# Designing a minibinder for phospholipase A2

The target is phospholipase A2.

Target sequence: MAPTLLRLLALALALSQGSCTEAQLDELIRLHTFTHGLANFSSYGCHCGPGTQGAPMDKIDKCCHSHDCCYNKAQVFGCTPGSHTYRYLNLGTKVKCVKTRDRCEKMTCECDNKMAKCFRKYLPMYNPQLQSFTEAPCYGPRPFC

Starting binder sequence: MSPEEIAYLKRRRQEFHEQMVPYVSIILALHAQLKKSSSKKERARLRRQIREYARRFHEAFAKWEAVQDKLDAQ

Folding the sequences together gives this model.
């Protein structure tokens, strides 16, 4: 009993640690869009999730390309955006990044919050066929940042 | 802009969106066929078709964006 429970707790902790920054991004997306968060956007189109090739397929996909560019900018400043946790305030209709002196937390929160707002703006054009879209049909020029 | 012009632009945006949706379905179906094909000639034909439908898709998307840009300038 106890060794099995400890192994399950260790697996749960490892998953939480490996997804801490995903959990904050997931919550920001859910707060802005009232959707299931990353489940709807984590492999959407050509640029949402791991893909970085081809022309964006719609405005939601462009939100993700801009987010990739936002993270690249933070990386130039020496940040690791996937690894920084940040704090934000849910004000109902607005979500605001909490003031911080940590440049990397600030930049990461701003990137994530901006993308979630972008998703909300273009949510009416969400195409379920682009959910779980692979890089194979991603043609055309990748936009510069 | 007048309320009438805004309504017209929203109709145009919807029309372009409706053009875009079927192209995604066609591209995905062609890609599924490409994944199953081992014939060099068939694969080349499928790639040409995918590129053509991708071109049409992006043309419709550019028109959608032009309308959205006008609406955003409100």
């Amino acid at each position: 009993m106890a060794p099995t429970l400890l192994r399950l707790l260790a697996l749960a902790l490892a998953l939480s640690q490996g997804s801490c920054t995903e959990a904050q991004l997931d919550e920001l997306i859910r707060l802005h869009t009232f959707t299931h968060g990353l489940a709807n956007f984590s492999s959407y189109g050509c640029h949402c999730g791991p893909g970085t090739q081809g022309a964006p397929m719609d405005k939601i996909d462009k939100c993700c390309h801009s987010h990739d560019c936002c993270y690249n900018k933070a990386q130039v400043f020496g940040c690791t955006p996937g690894s920084h946790t940040y704090r934000y305030l849910n004000l109902g209709t607005k979500v605001k990044c909490v003031k911080t002196r940590d440049r990397c937390e600030k930049m990461t929160c701003e990137c994530d919050n901006k993308m979630a707002k972008c998703f909300r703006k273009y949510l009416p054009m969400y195409n379920p066929q682009l959910q779980s879209f692979t890089e194979a049909p991603c043609y055309g020029p990748r936009p510069f940042c | 802009m007048s309320p009438e012009e805004i309504a017209y632009l929203k109709r145009r945006r919807q029309e372009f969106h409706e053009q875009m949706v079927p192209y995604v379905s066609i591209i995905l179906a062609l890609h599924a066929q490409l994944k199953k094909s081992s014939s060099k000639k068939e694969r080349a034909r499928l790639r040409r078709q995918i590129r053509e439908y991708a071109r049409r898709f992006h043309e419709a998307f550019a028109k959608w964006e032009a309308v959205q840009d006008k609406l955003d300038a409100q």

All structures and binding outcomes here are computed rather than measured.

## 1. H58N

Does H58N improve binding over the starting design? No, predicted binding declines sharply. His58, on the binder's second helix, rests against target Ala55, whereas the Asn version has no reliable placement. The smaller amide may be a poor substitute for the ring.

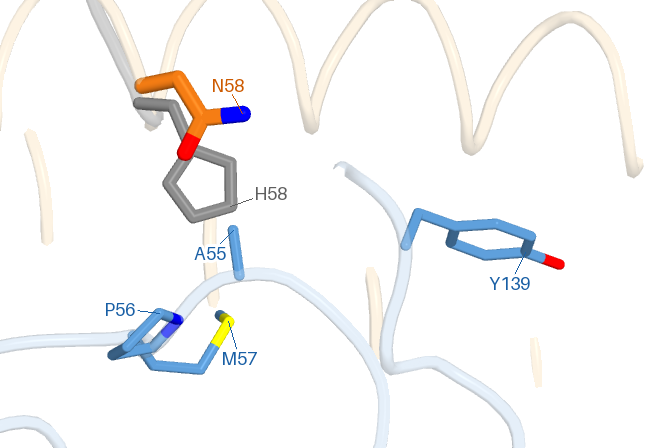
H58N is overlaid on the earlier pose near target Ala55 and Pro56, with the old side chain gray, the new one orange and target residues blue. Here and below, any dashes link polar atoms that lie close in one sampled model; the text goes by what most predictions agree on, which may be fewer bonds.

## 2. F57W and F61M

How does a candidate with F57W and F61M rank against the starting design? Below it in predicted binding. Both original second-helix rings touch target Met57, and binder Phe61 also meets target Asp58, Lys59 and Lys62. The new contacts are uncertain, and neither edit can be blamed alone.

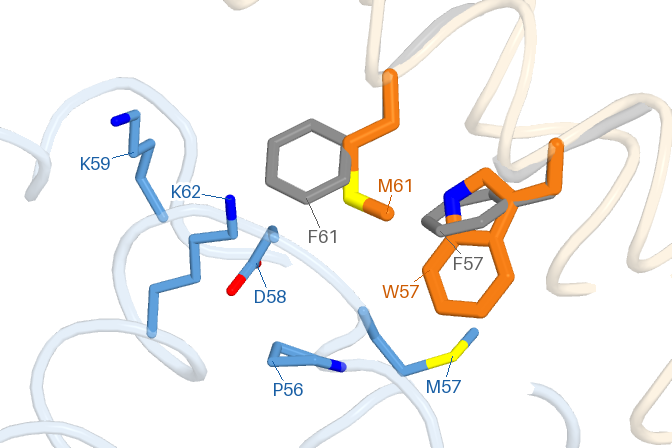
F57W and F61M are overlaid on the earlier pose near target Met57, Asp58, Lys59 and Lys62.

## 3. S25F

Is S25F predicted to strengthen or weaken binding? To weaken it greatly. Ser25, on the binder's first helix, hydrogen-bonds to target Gln129. A Phe side chain cannot make that bond, which may be why no dependable complex emerges.

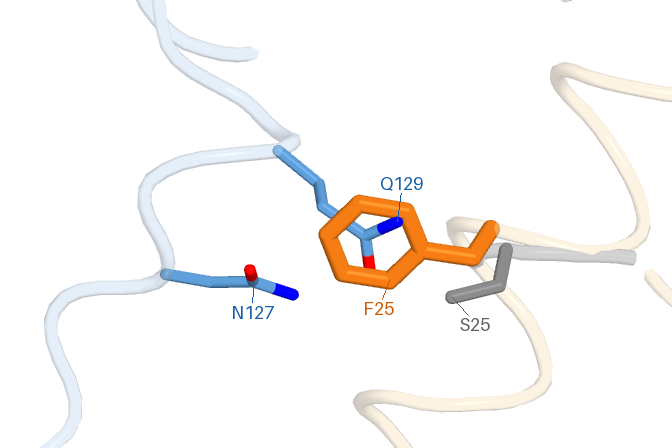
S25F is overlaid on the earlier pose near target Asn127 and Gln129.

## 4. F61I

Is it true that F61I would impair recognition of the target? Yes, severely, according to the prediction. The candidate's placement is unclear, but branched Ile probably cannot cover the target patch from Met57 to Lys62 as the binder's flat Phe61 ring does.

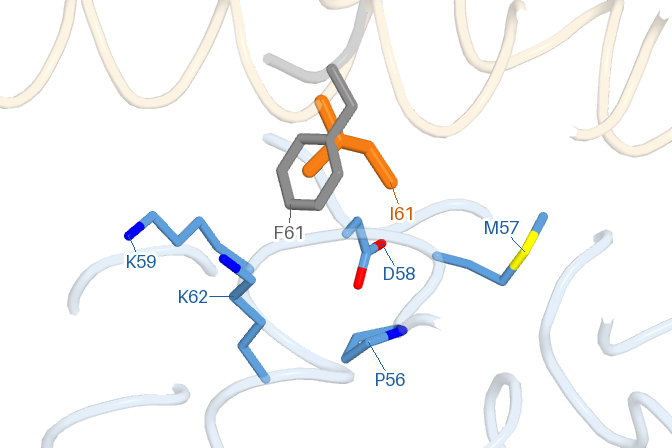
F61I is overlaid on the earlier pose near target Met57, Asp58, Lys59 and Lys62.

## 5. S25N and D72V

What is the verdict on S25N with D72V? Unfavorable, with much weaker predicted binding. Asn alters the partner of target Gln129, while Val removes the charge that pairs the binder's second helix with target Lys121. Either could matter, and the new arrangement is unresolved.

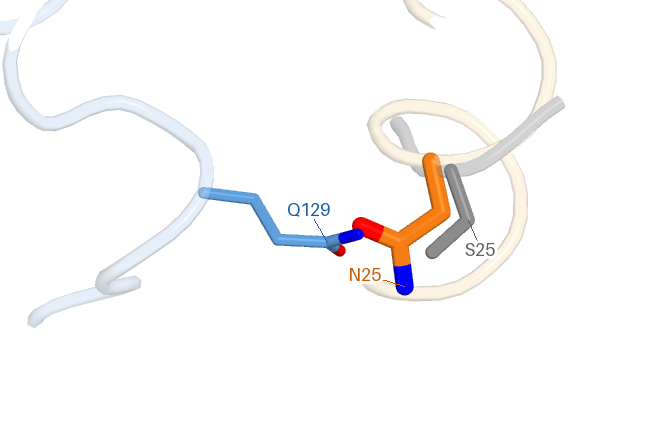
S25N is overlaid on the earlier pose beside target Gln129.

## 6. E65Q

Does E65Q reduce the binder's hold on the target? Yes, the predicted hold is far weaker. Binder Glu65, on the second helix, forms salt bridges with target Lys59 and Lys62, while the Gln version finds no convincing fit. Gln is similar in size but neutral, so the charge appears important.

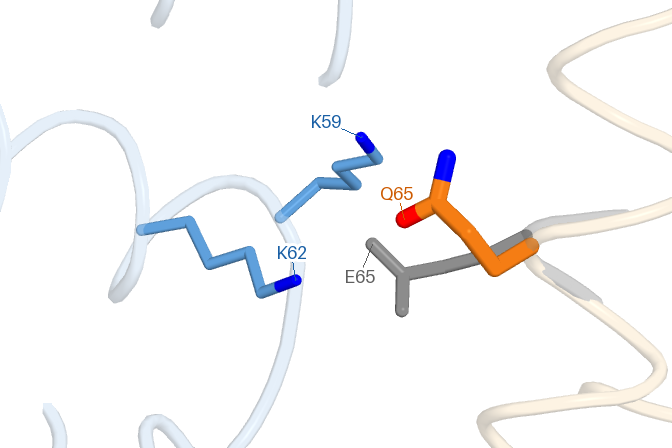
E65Q is overlaid on the earlier pose beside target Lys59 and Lys62.

## 7. V24A and F61Q

Do V24A and F61Q together improve binding? No, computed binding falls steeply. Ala shortens the first-helix side chain touching target Leu130, and polar Gln replaces the ring beside target Met57 and Lys59. Both may cost packing, though the new contacts cannot be trusted.

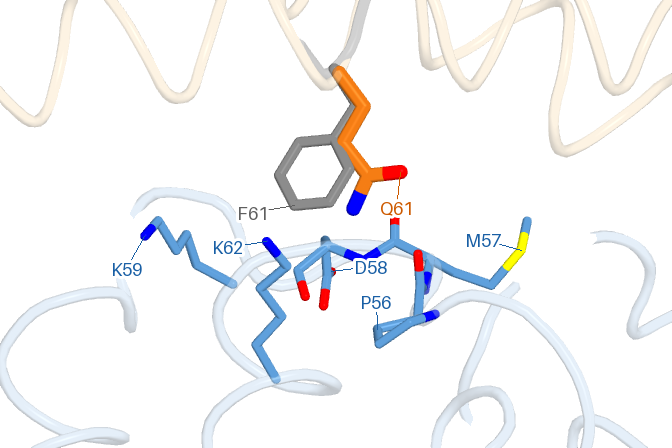
F61Q is overlaid on the earlier pose near target Met57, Asp58, Lys59 and Lys62.

## 8. H58M

Where does H58M rank against the starting design? Far below it in predicted binding. As with Asn, the binder loses a well-defined position. Since neither a polar amide nor a flexible nonpolar chain serves, the shape of binder His58 may particularly suit the surface at target Ala55.

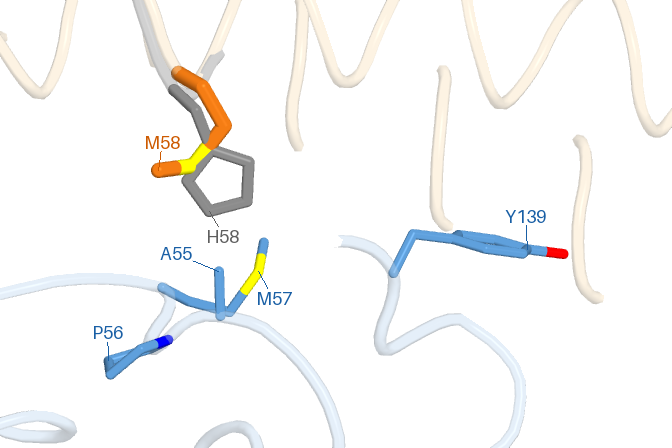
H58M is overlaid on the earlier pose near target Ala55 and Pro56.

## 9. F61R

Does F61R strengthen or weaken binding? It is predicted to weaken it, so the starting sequence remains the best design so far. Arg brings positive charge to where the binder's ring lies against target Lys59 and Lys62. Repulsion is plausible, although its contacts are uncertain and neutral Ile fares worse still.

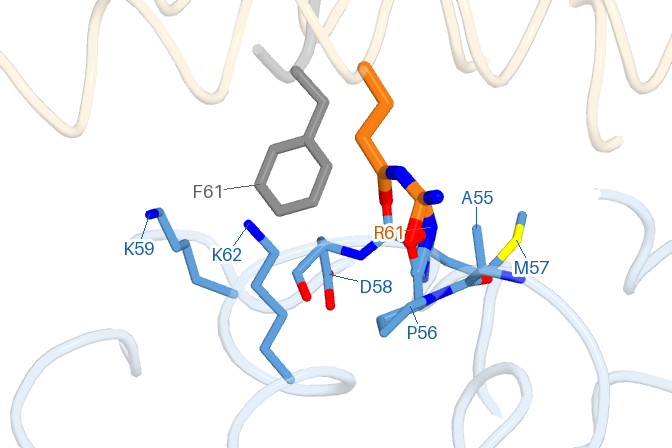
F61R is shown with target Met57, Asp58, Lys59 and Lys62.

## 10. A54M

Would A54M impair recognition? No, predicted recognition improves greatly, and the edit is carried forward. Binder Ala54, on the second helix, makes no consistent contact, but Met reaches target Met57, probably filling a gap with nonpolar surface. Elsewhere, binder Met20 now touches target Met125, and binder His58 hydrogen-bonds to the backbone of target Pro56.

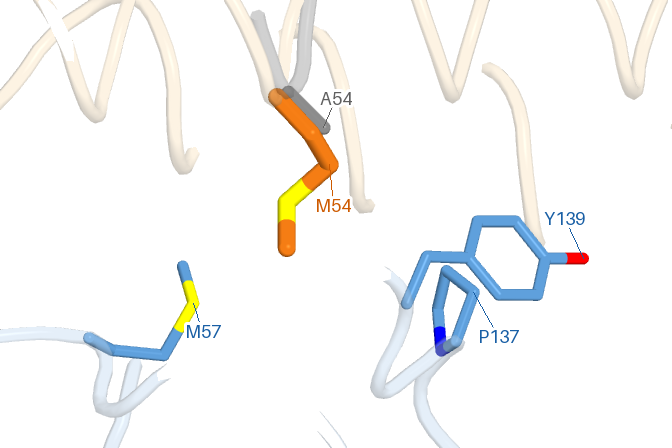
A54M is shown with target Met57, Pro137 and Tyr139.

## 11. V24T and L28S

What is the verdict on V24T with L28S? Unfavorable: predicted binding is much weaker than for the best design so far, and both edits are dropped. On the binder's first helix, Thr24 still touches target Leu130 and adds a hydrogen bond to target Asn127. However, binder Leu28 leans on target Phe133, whereas Ser only grazes target Gln129, and binder Ser25 loses its hydrogen bond. These losses may outweigh the new bond.

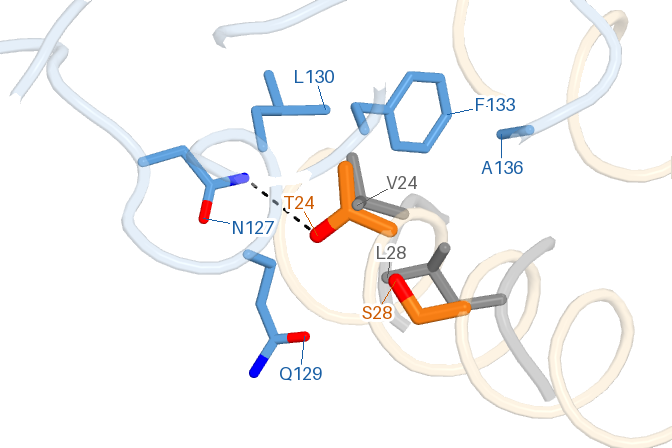
V24T and L28S are shown with target Asn127, Gln129, Leu130 and Phe133.

## 12. F57Y

Does F57Y loosen the binder's hold? No, the predicted hold becomes far firmer, and F57Y joins A54M. Binder Tyr57 keeps the ring contact with target Met57 and adds a hydrogen bond to that residue's backbone. Gaining a polar anchor while keeping the ring probably explains the benefit, even though binder Ile27 loses contact with target Pro137.

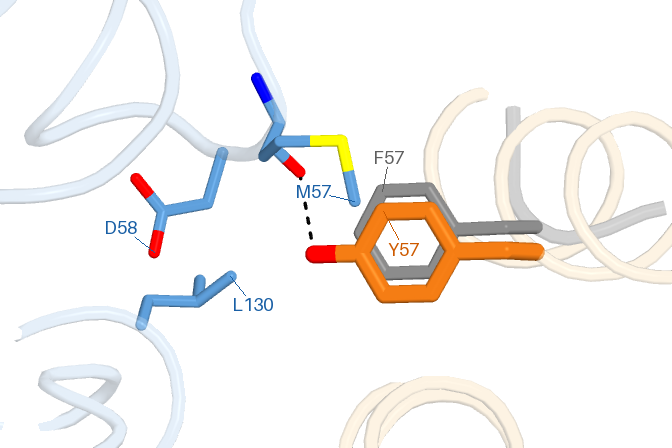
F57Y is shown with target Met57, Asp58 and Leu130.

## 13. F61A

Does F61A improve on the best design so far? No, predicted binding drops heavily, so binder Phe61 stays. Ala gives up target Met57, Asp58, Lys59 and Lys62 and merely brushes target Met125. The binder gains contacts at target Pro124 and Tyr126 but loses others at Ala55, Pro137 and Tyr139, suggesting that it shifts without the ring.

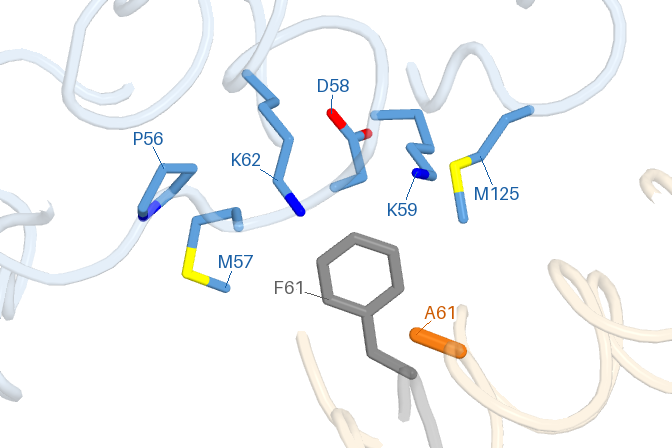
F61A is shown with target Met57, Lys59, Lys62 and Met125.

## 14. V24L and R47E

How does V24L with R47E rank against the best design so far? Above it in predicted binding, and both edits are kept. Binder Val24 touches target Gln129 and Leu130, while the longer Leu meets the target's nonpolar pair Leu130 and Phe133. Binder position 47, on the second helix, has no lasting contact as Arg or Glu. The contacts suggest better packing, but neither edit is tested alone.

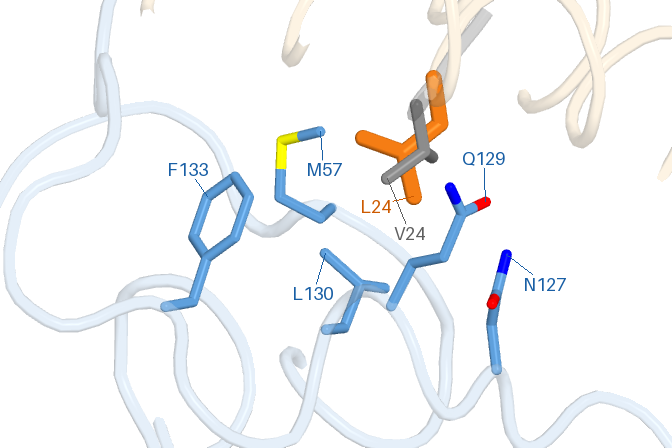
V24L is shown with target Gln129, Leu130 and Phe133.

## 15. L24Q and M54I

Are L24Q and M54I together predicted to strengthen or weaken binding? To weaken it substantially, so neither is kept. Gln puts a polar group where Leu meets target Leu130 and Phe133, and Ile may lack Met's reach toward target Met57 and Pro137. No clear bound arrangement emerges, and the two effects cannot be separated.

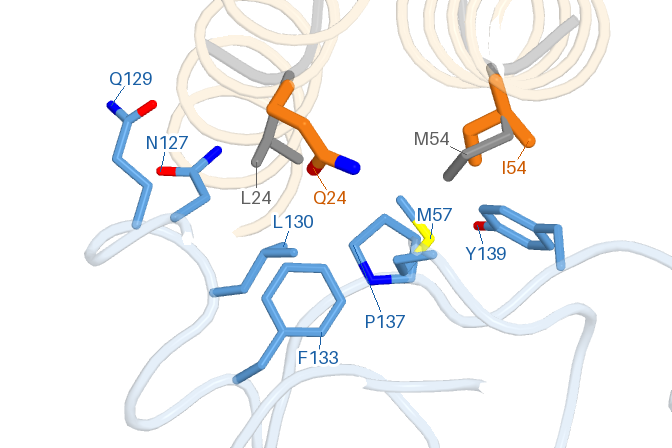
L24Q and M54I are shown with target Met57, Leu130, Phe133 and Pro137.

## 16. L24M

Is it true that L24M would impair recognition? No, predicted recognition stays about the same, and binder Leu24 is retained. Met touches the same target residues, Leu130 and Phe133, suggesting that either nonpolar side chain suits this patch.

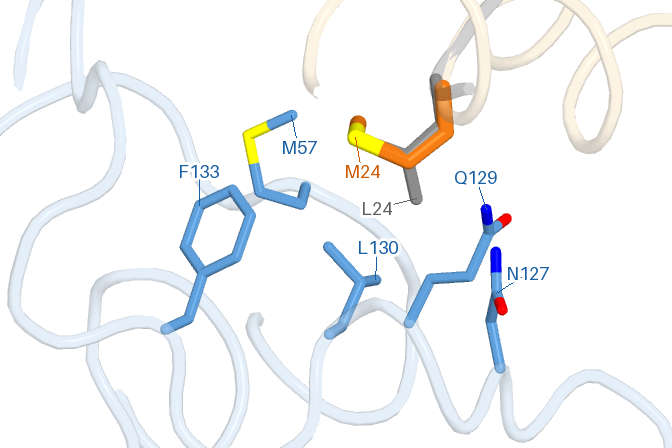
L24M is shown with target Leu130 and Phe133.

## What this target wants from a binder

The best design overall carries V24L, R47E, A54M and F57Y. Its interface is confidently modelled, and its predicted binding is far better than at the start.

Final binder sequence: MSPEEIAYLKRRRQEFHEQMVPYLSIILALHAQLKKSSSKKERARLERQIREYMRRYHEAFAKWEAVQDKLDAQ

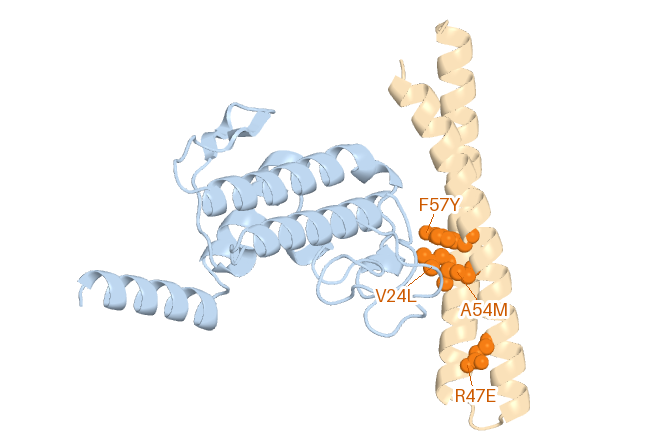
The final complex shows the target in pale blue and the binder in pale orange, with side chains that differ from the start as orange spheres.

On the binder's second helix, the predictions favor surrounding target Met57 with a long nonpolar Met54, a Tyr57 that both packs and hydrogen-bonds, and the rings of His58 and Phe61. They also favor a negative charge at binder position 65, facing target Lys59 and Lys62.

On the first helix, they favor Leu or Met at position 24, against target Leu130 and Phe133, and a small polar Ser25 beside target Gln129. Binder Leu28 and Asp72 seem worth keeping for their packing and salt bridge, respectively, though each is changed only alongside another edit.

The predictions argue against replacing the binder's rings at 58 and 61, neutralizing Glu65 or putting a bulky ring at 25. With less certainty, they also discourage polar side chains at 24 and 28.